User: The target is a DUF2288 domain-containing protein from an unclassified Cyanobacterium, and the binder is a nanobody, numbered sequentially along its chain.

Target, possibly one domain of the full protein: MSDLKTQLQEQIAEIDWKDLIPHAQRDVIIVVHDNLDLIEVANAIALNDTKTIENLISEQLIQKPNTEQLSQWNSQPTTQFQTVIVQPFVLIKNCQ

Starting nanobody: EVQLVESGGGLVQAGGSLRLSCVASGINSIPKYAAWYRQPPGNERDWVATIDLLSTTYADSVKGRFTVSRDNAKNTLYLQMNSLEPEDTATYYCWDAEYEIWGQGTLVTVSS

Predicted starting complex, target first:
């Protein structure tokens, strides 16, 4: 049985904002705080780790894109994000 | 086996309130993405509201009157309907995106 984190790491990709726009239009983008490991967050969501998810939400470490972010990214559509999918969500994190 | 069962429908006077429940069985998880739909008599099924991990959204026709919420400990999704109008009369369904399943529906009738 393959490790879920390994499967998530194999999925991770750097994607331009222009290619993420359809997901934003469906309101399924989750922005992960720069200080967090994208795969750890994705794993917690995929496994329904309720306490971790509730803590991430309450500390605003995962959020929907806000208006300022969307405006900025739409004006620079080649901005790249680390991206992983946890259906139906698309988790993104700024490339460092 | 995953099943959704709606309840709480009934007859209510215009201006009244009603709370619908959608109980999930066979699921040991937070509903990541779920929705309420309604089907008025003789019409197509219309979207009412969506709840996901981070947000809730509503159709314009119900915004301000309906509130969706959930109780993760009970695996239950709620639809609180206030200021009901006769045009809210419909069979209400819950839907879960992860399992792509519908409940069987609960009838709400709003009389004038």
């Amino acid at each position: 049985m393959s490790d879920l984190k390994t499967q998530l790491q194999e999925q991770i990709a750097e994607i331009d904002w222009k290619d993420l726009i359809p997901h934003a239009q469906r309101d399924v983008i989750i922005v992960v705080h720069d200080n967090l490991d994208l795969i750890e967050v994705a794993n917690a969501i995929a496994l329904n780790d309720t306490k971790t998810i509730e803590n991430l939400i309450s500390e605003q470490l995962i959020q929907k894109p806000n208006t300022e972010q969307l405006s900025q990214w739409n004006s620079q559509p080649t901005t790249q994000f680390q991206t992983v999918i946890v259906q139906p969500f698309v988790l993104i994190k700024n490339c460092q | 086996e995953v099943q959704l069962v709606e309840s709480g429908g009934g007859l209510v006077q215009a201006g009244g309130s009603l709370r619908l429940s959608c109980v999930a069985s066979g699921i040991n998880s937070i509903p990541k993405y779920a929705a309420w739909y309604r089907q008025p008599p003789g019409n197509e099924r219309d979207w009412v509201a969506t709840i996901d991990l981070l947000s809730t959204t509503y159709a314009d026709s119900v915004k301000g009157r309906f509130t969706v919420s959930r109780d993760n400990a009970k695996n239950t999704l709620y639809l609180q309907m206030n200021s009901l109008e006769p045009e809210d009369t419909a069979t209400y369904y819950c839907w879960d995106a992860e399992y792509e399943i519908w409940g069987q529906g609960t009838l709400v009738t709003v009389s004038s």

What is the site like?

Expert: It combines hydrophobic target residues in helices and strands, including I30, I45, I57 and F89, with loops carrying D27, N48, K64 and P88. The nanobody meets it through CDR1 and CDR2. All structures and binding effects here are computed predictions, not measurements.

User: Binder I30, in CDR1, makes a backbone hydrogen bond to target N48. Judge I to L at position 30: does binding drop?

Expert: No, predicted binding holds about steady. Leucine keeps no lasting target contact, which suggests that hydrogen bond contributes little. The starting design remains the current lead.

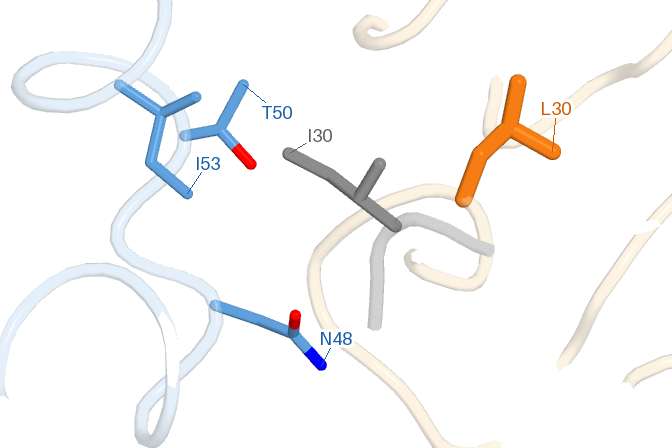
I to L at position 30 near target N48, T50 and I53, with the old side chain gray, the new one orange and target residues blue. Throughout, dashed lines are the polar contacts of just the one model drawn; the text goes by what most predictions agree on, which may be fewer bonds.

User: Binder T57, in CDR2, only grazes target D27. Does T to H at position 57 improve binding?

Expert: No, it makes predicted binding worse, and the complex cannot be modeled reliably. So faint a contact doesn't explain the loss, and threonine stays.

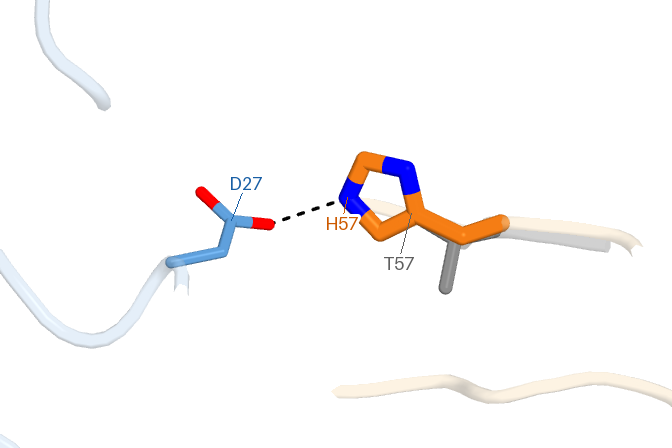
T to H at position 57, beside target D27.

User: Binder L53 rests against target I45 and F89. Explain what L to V at position 53 does to binding.

Expert: It impairs predicted binding and leaves the nanobody's placement uncertain. Valine is hydrophobic too, but may be too short to reach this patch. Leucine stays.

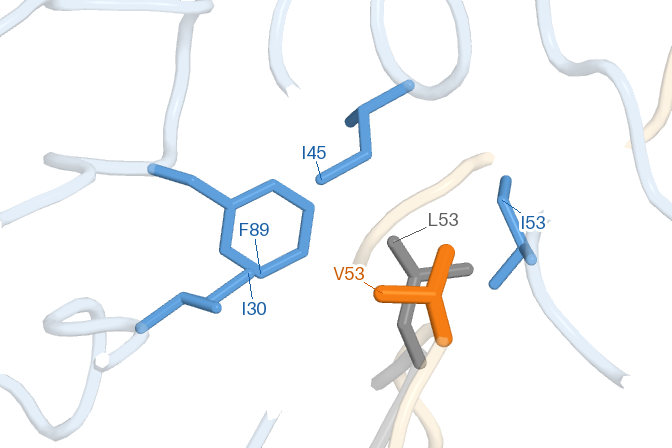
L to V at position 53, with target I30, I45, I53 and F89.

User: Binder Y33 lies against target P88. Is Y to I at position 33 expected to increase affinity?

Expert: No, a decrease is expected, and no dependable binding mode emerges. Aromatic rings often stack well on proline, and a branched isoleucine probably cannot offer the same flat face.

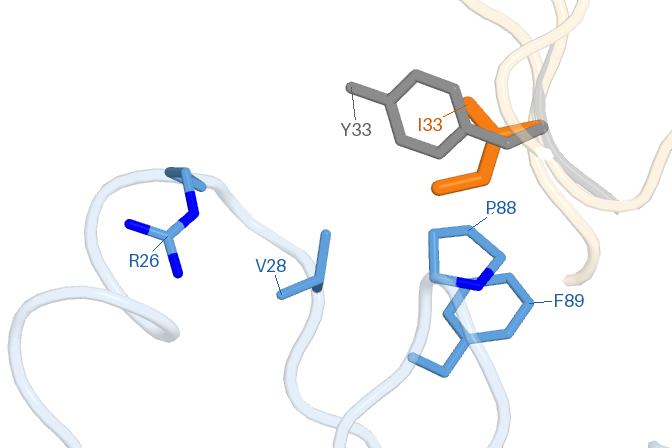
Y to I at position 33, with target R26, V28, P88 and F89.

User: Binder S55 hydrogen-bonds to target K64. What's S to E at position 55 likely to do to binding?

Expert: Likely enhance it, and this variant becomes the current lead. Glutamate forms a salt bridge with K64, apparently outweighing repulsion from nearby target D27. New contacts elsewhere may help too: binder K32 reaches target F89, while binder Y33 meets target V28 and hydrogen-bonds to the backbone of target R26.

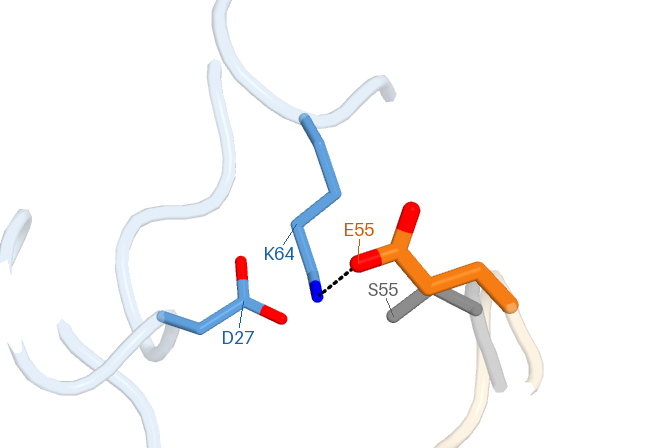
S to E at position 55, with target D27 and K64.

User: Binder K32 now leans on target I45 and F89. Judge K to T at position 32: does binding drop?

Expert: Yes, it is predicted to drop, with no convincing fit to the target. Lysine's long hydrocarbon stem can cover hydrophobic surface that threonine probably cannot reach. The current lead keeps K32.

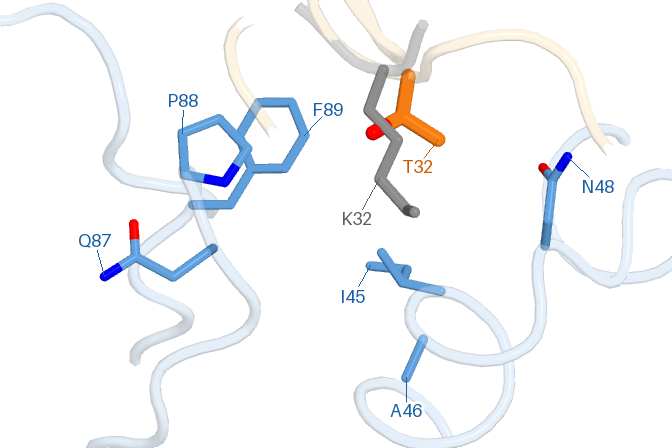
K to T at position 32, with target I45, N48 and F89.

User: Binder L54 nestles among target I30, I57, I62, Q63 and K64. Does L to T at position 54 improve binding?

Expert: No, it makes predicted binding far worse, and the modeled placement is unreliable. A small, polar threonine probably leaves this isoleucine-lined pocket underfilled.

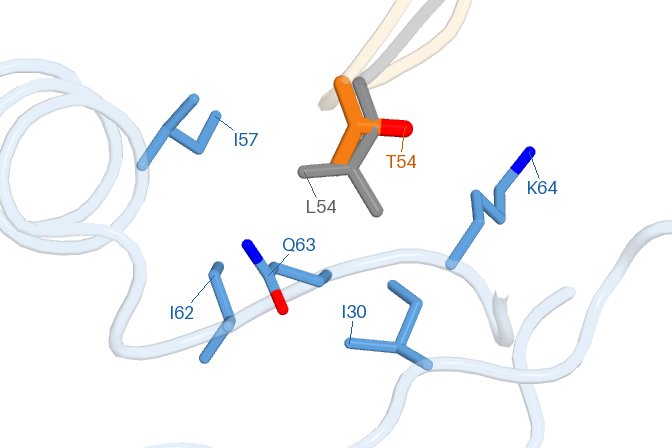
L to T at position 54, among target I30, I57, I62, Q63 and K64.

User: With L54 still in that pocket, explain what L to F at position 54 does to binding.

Expert: It greatly enhances predicted binding, giving a new current lead with E55 and F54. Phenylalanine touches the same target residues, so its larger, rigid ring probably fills the space more completely. Binder D52 loses contact with target F89, yet the gain is still large.

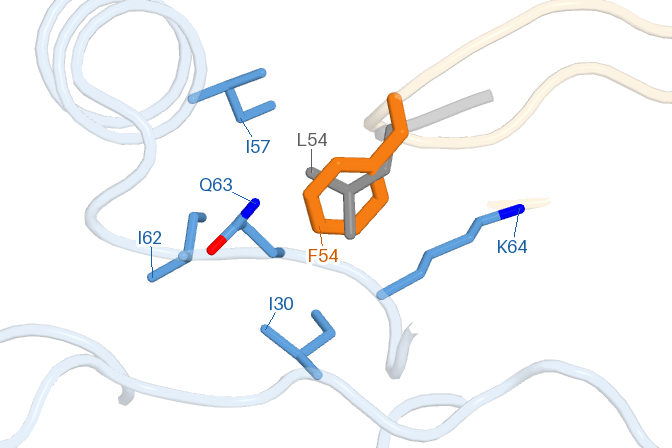
L to F at position 54, among target I30, I57, I62, Q63 and K64.

User: Binder F54 now holds that pocket, from target I30 across to K64. Is F to M at position 54 expected to increase affinity?

Expert: No, a large decrease is expected. Methionine keeps target I57, I62, Q63 and K64 but misses target I30, while binder D52 regains target F89. A slim, flexible chain seems a poor substitute for the ring, so F54 stays.

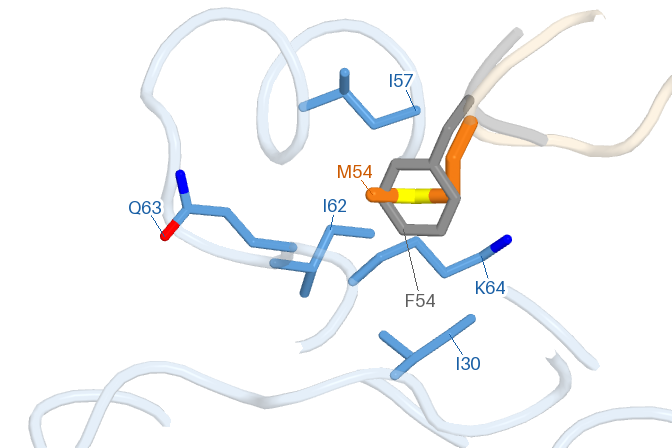
F to M at position 54, among target I30, I57, I62, Q63 and K64.

User: In the current lead, binder I30 just brushes target N48, and binder P31 has no stable target contact. What are I to L at position 30 and P to L at position 31 together likely to do to binding?

Expert: Likely enhance it, and both replacements join the current lead. L30 settles against target N48, while L31 still makes no lasting contact. Removing proline might let CDR1 adjust, but the roughly neutral round with L30 alone used an earlier design, so neither replacement can take the credit.

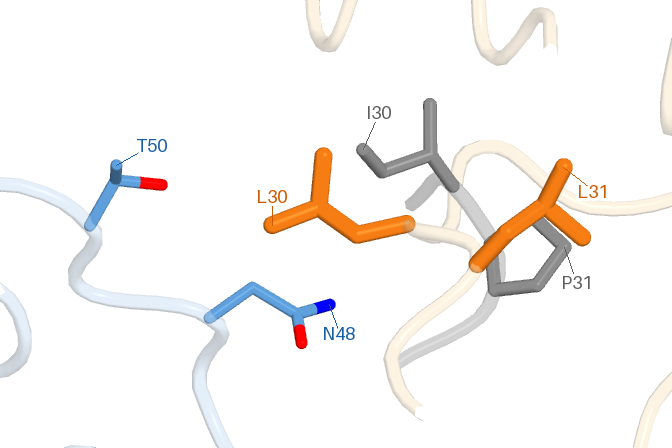
I to L at position 30 and P to L at position 31, near target N48 and T50.

User: Binder L53 now touches target I45, I53 and F89, and binder F54 occupies its pocket. Judge L to N at position 53 with F to I at position 54: does binding drop?

Expert: Yes, predicted binding drops sharply, and no trustworthy arrangement is found. Asparagine brings a polar amide to a hydrophobic patch, and isoleucine lacks the ring. Either could hurt, and this round cannot separate them.

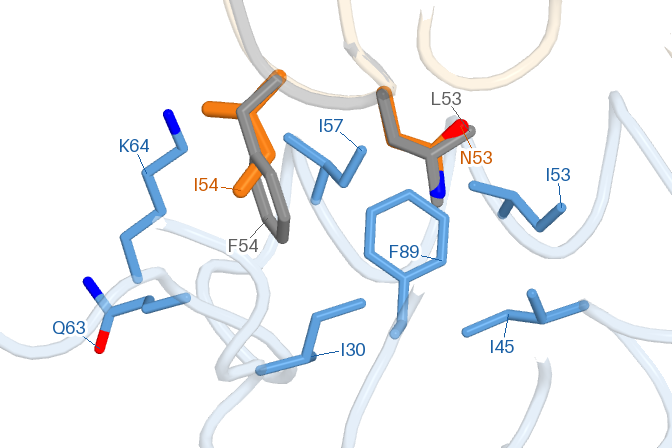
L to N at position 53 and F to I at position 54, laid onto the earlier design's pose, with target I30, I45, I53, I57 and F89.

User: Binder F54 touches polar target Q63 and K64 as well as the isoleucines. Does F to Q at position 54 improve binding?

Expert: No, it makes predicted binding much worse, with the nanobody's position left in doubt. Burying an amide among isoleucines probably costs more than the polar neighbors can repay.

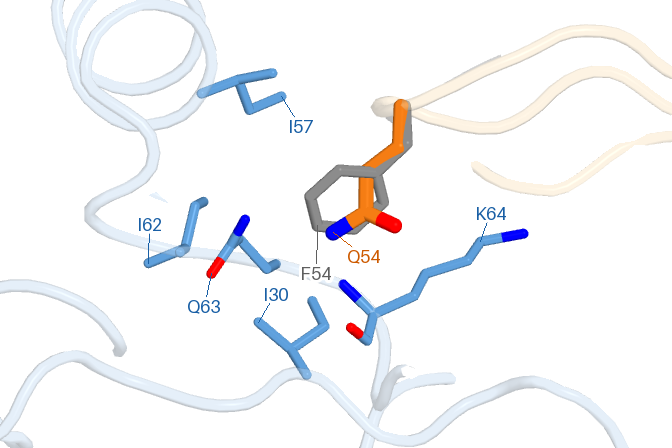
F to Q at position 54, laid onto the earlier design's pose, with target I30, I57, I62, Q63 and K64.

User: Binder F54 remains in the pocket, and binder A97, in CDR3, touches target P88. Explain what F to M at position 54 with A to I at position 97 does to binding.

Expert: The pair severely impairs predicted binding. M54 reaches the same residues as the ring, and I97 still touches P88, but binder K32, Y33 and E98 lose contact with target F89, V28 and Q87, respectively. M54 alone caused a large predicted loss earlier, so it may suffice here, leaving the effect of I97 unknown. Neither is kept.

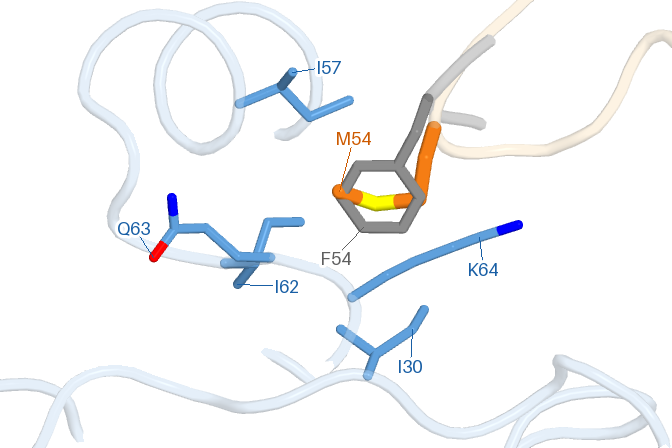
F to M at position 54, among target I30, I57, I62, Q63 and K64.

User: Binder L30 rests on target N48. Binder Y33 hydrogen-bonds to the backbone of target R26 and lies against target V28, P88 and F89. Is L to I at position 30 with Y to N at position 33 expected to increase affinity?

Expert: No, a decrease is expected. Binder I30 still touches N48, but N33 retains only P88, and binder E98 loses target Q87. The contacts point toward position 33, though this pair alone cannot establish that.

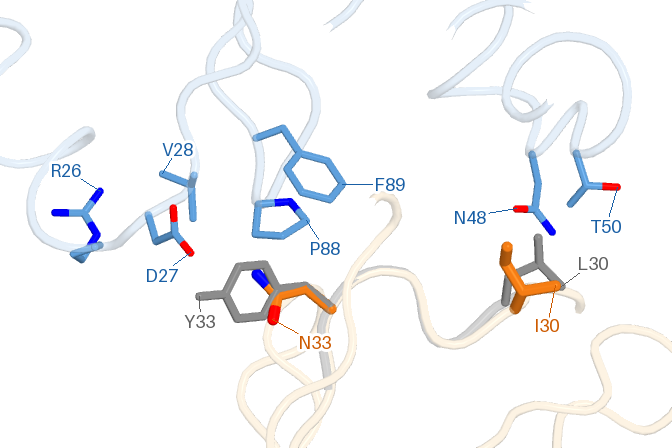
L to I at position 30 and Y to N at position 33, with target R26, V28, N48, P88 and F89.

User: The current lead still has F54 against target I30, I57, I62, Q63 and K64. What's F to L at position 54 likely to do to binding?

Expert: Likely diminish it greatly, mirroring the earlier gain. Leucine touches the same residues, and binder D52 again picks up target F89. How fully the pocket is filled seems to matter more than which residues are touched.

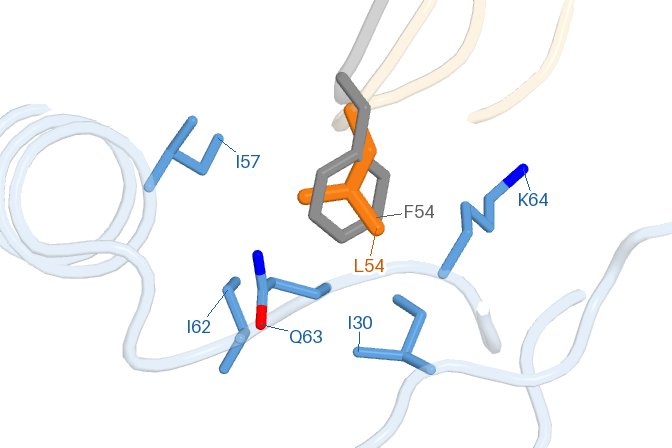
F to L at position 54, among target I30, I57, I62, Q63 and K64.

User: Binder L30 sits against target N48. Judge L to V at position 30: does binding drop?

Expert: No, it holds roughly steady in the predictions. Valine has no persistent target contact, so touching N48 from here appears dispensable. The current lead keeps L30.

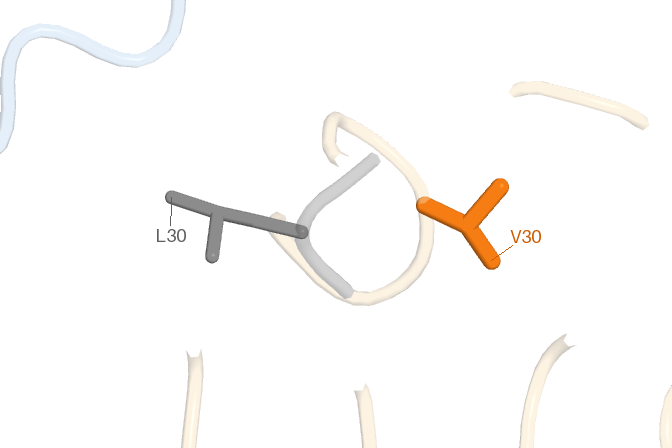
L to V at position 30, with the old binder laid onto the new pose and no target residue close enough to draw.

User: Binder D52 forms a salt bridge with target K64 but sits near the like charge of target D27. Does D to I at position 52 improve binding?

Expert: No, it makes predicted binding far worse, and no credible complex emerges. Isoleucine removes the repulsion but also the salt bridge, which probably matters more. Aspartate stays.

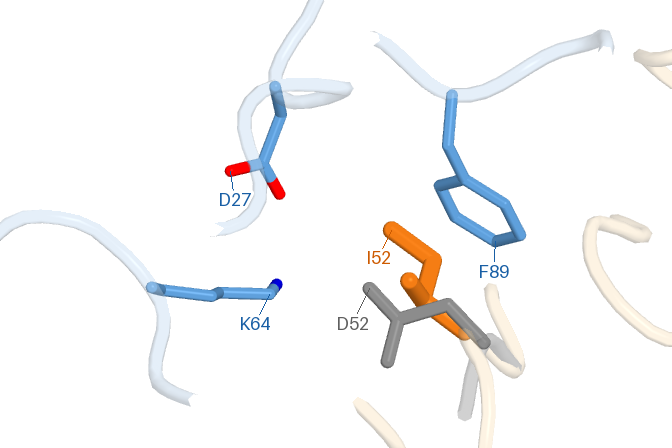
D to I at position 52, laid onto the earlier design's pose, with target D27, K64 and F89.

User: Binder Y33 still spans target V28, P88, F89 and the R26 backbone. Explain what Y to N at position 33 does to binding on its own.

Expert: It impairs predicted binding. Asparagine again keeps only P88, so this replacement could account for the earlier paired loss. Like isoleucine, it lacks the ring and far-reaching hydroxyl that seem to suit this surface.

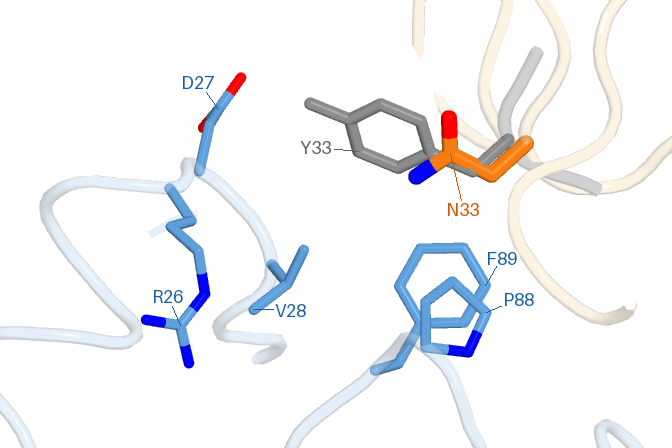
Y to N at position 33, with target R26, V28, P88 and F89.

User: Binder K32 lies along target I45 and F89 and now also hydrogen-bonds to target N48. Is K to E at position 32 expected to increase affinity?

Expert: No, a decrease is expected. Glutamate only skims those residues. Like threonine, it is shorter than lysine and lacks its amino group, so lost reach may matter as much as reversed charge.

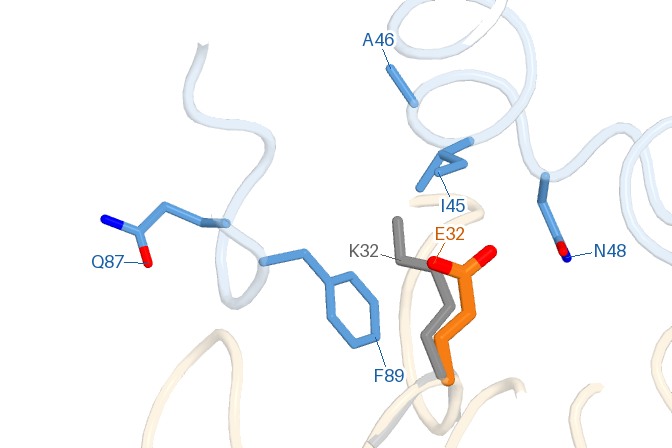
K to E at position 32, with target I45, N48 and F89.

User: Which design is best overall, and what does this target want from a binder?

Expert: The best is the current lead, carrying I to L at position 30, P to L at position 31, L to F at position 54 and S to E at position 55. It is predicted to bind far better than the starting design, through a confidently modeled interface.

Final nanobody: EVQLVESGGGLVQAGGSLRLSCVASGINSLLKYAAWYRQPPGNERDWVATIDLFETTYADSVKGRFTVSRDNAKNTLYLQMNSLEPEDTATYYCWDAEYEIWGQGTLVTVSS

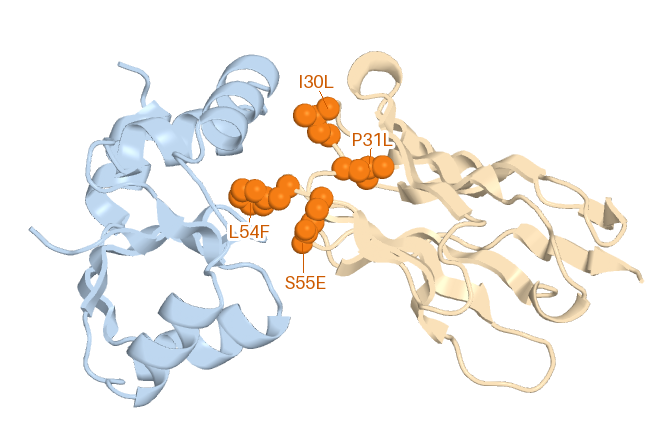
The whole final complex, with the target pale blue, the binder pale orange and the side chains that differ from the start as orange spheres.

The predictions favor phenylalanine at binder position 54, filling the pocket formed by target I30, I57, I62, Q63 and K64. Around it, they favor acidic binder residues at 52 and 55 to pair with target K64, despite nearby target D27, and leucine at binder 53 against target I45, I53 and F89.

In CDR1, they favor a long lysine at 32, reaching target I45, F89 and N48, and tyrosine at 33, covering target V28, P88 and F89 while hydrogen-bonding to the R26 backbone. Binder position 30 tolerates different aliphatic side chains, and the leucines at 30 and 31 are supported only as a pair. Binder A97 and E98 touch target P88 and Q87, but their importance is unresolved.

The predictions argue against aliphatic or polar substitutes for the ring at binder 54, shorter side chains at 32, 33 or 53, trading the acid at 52 for a hydrophobic residue, and histidine at 57.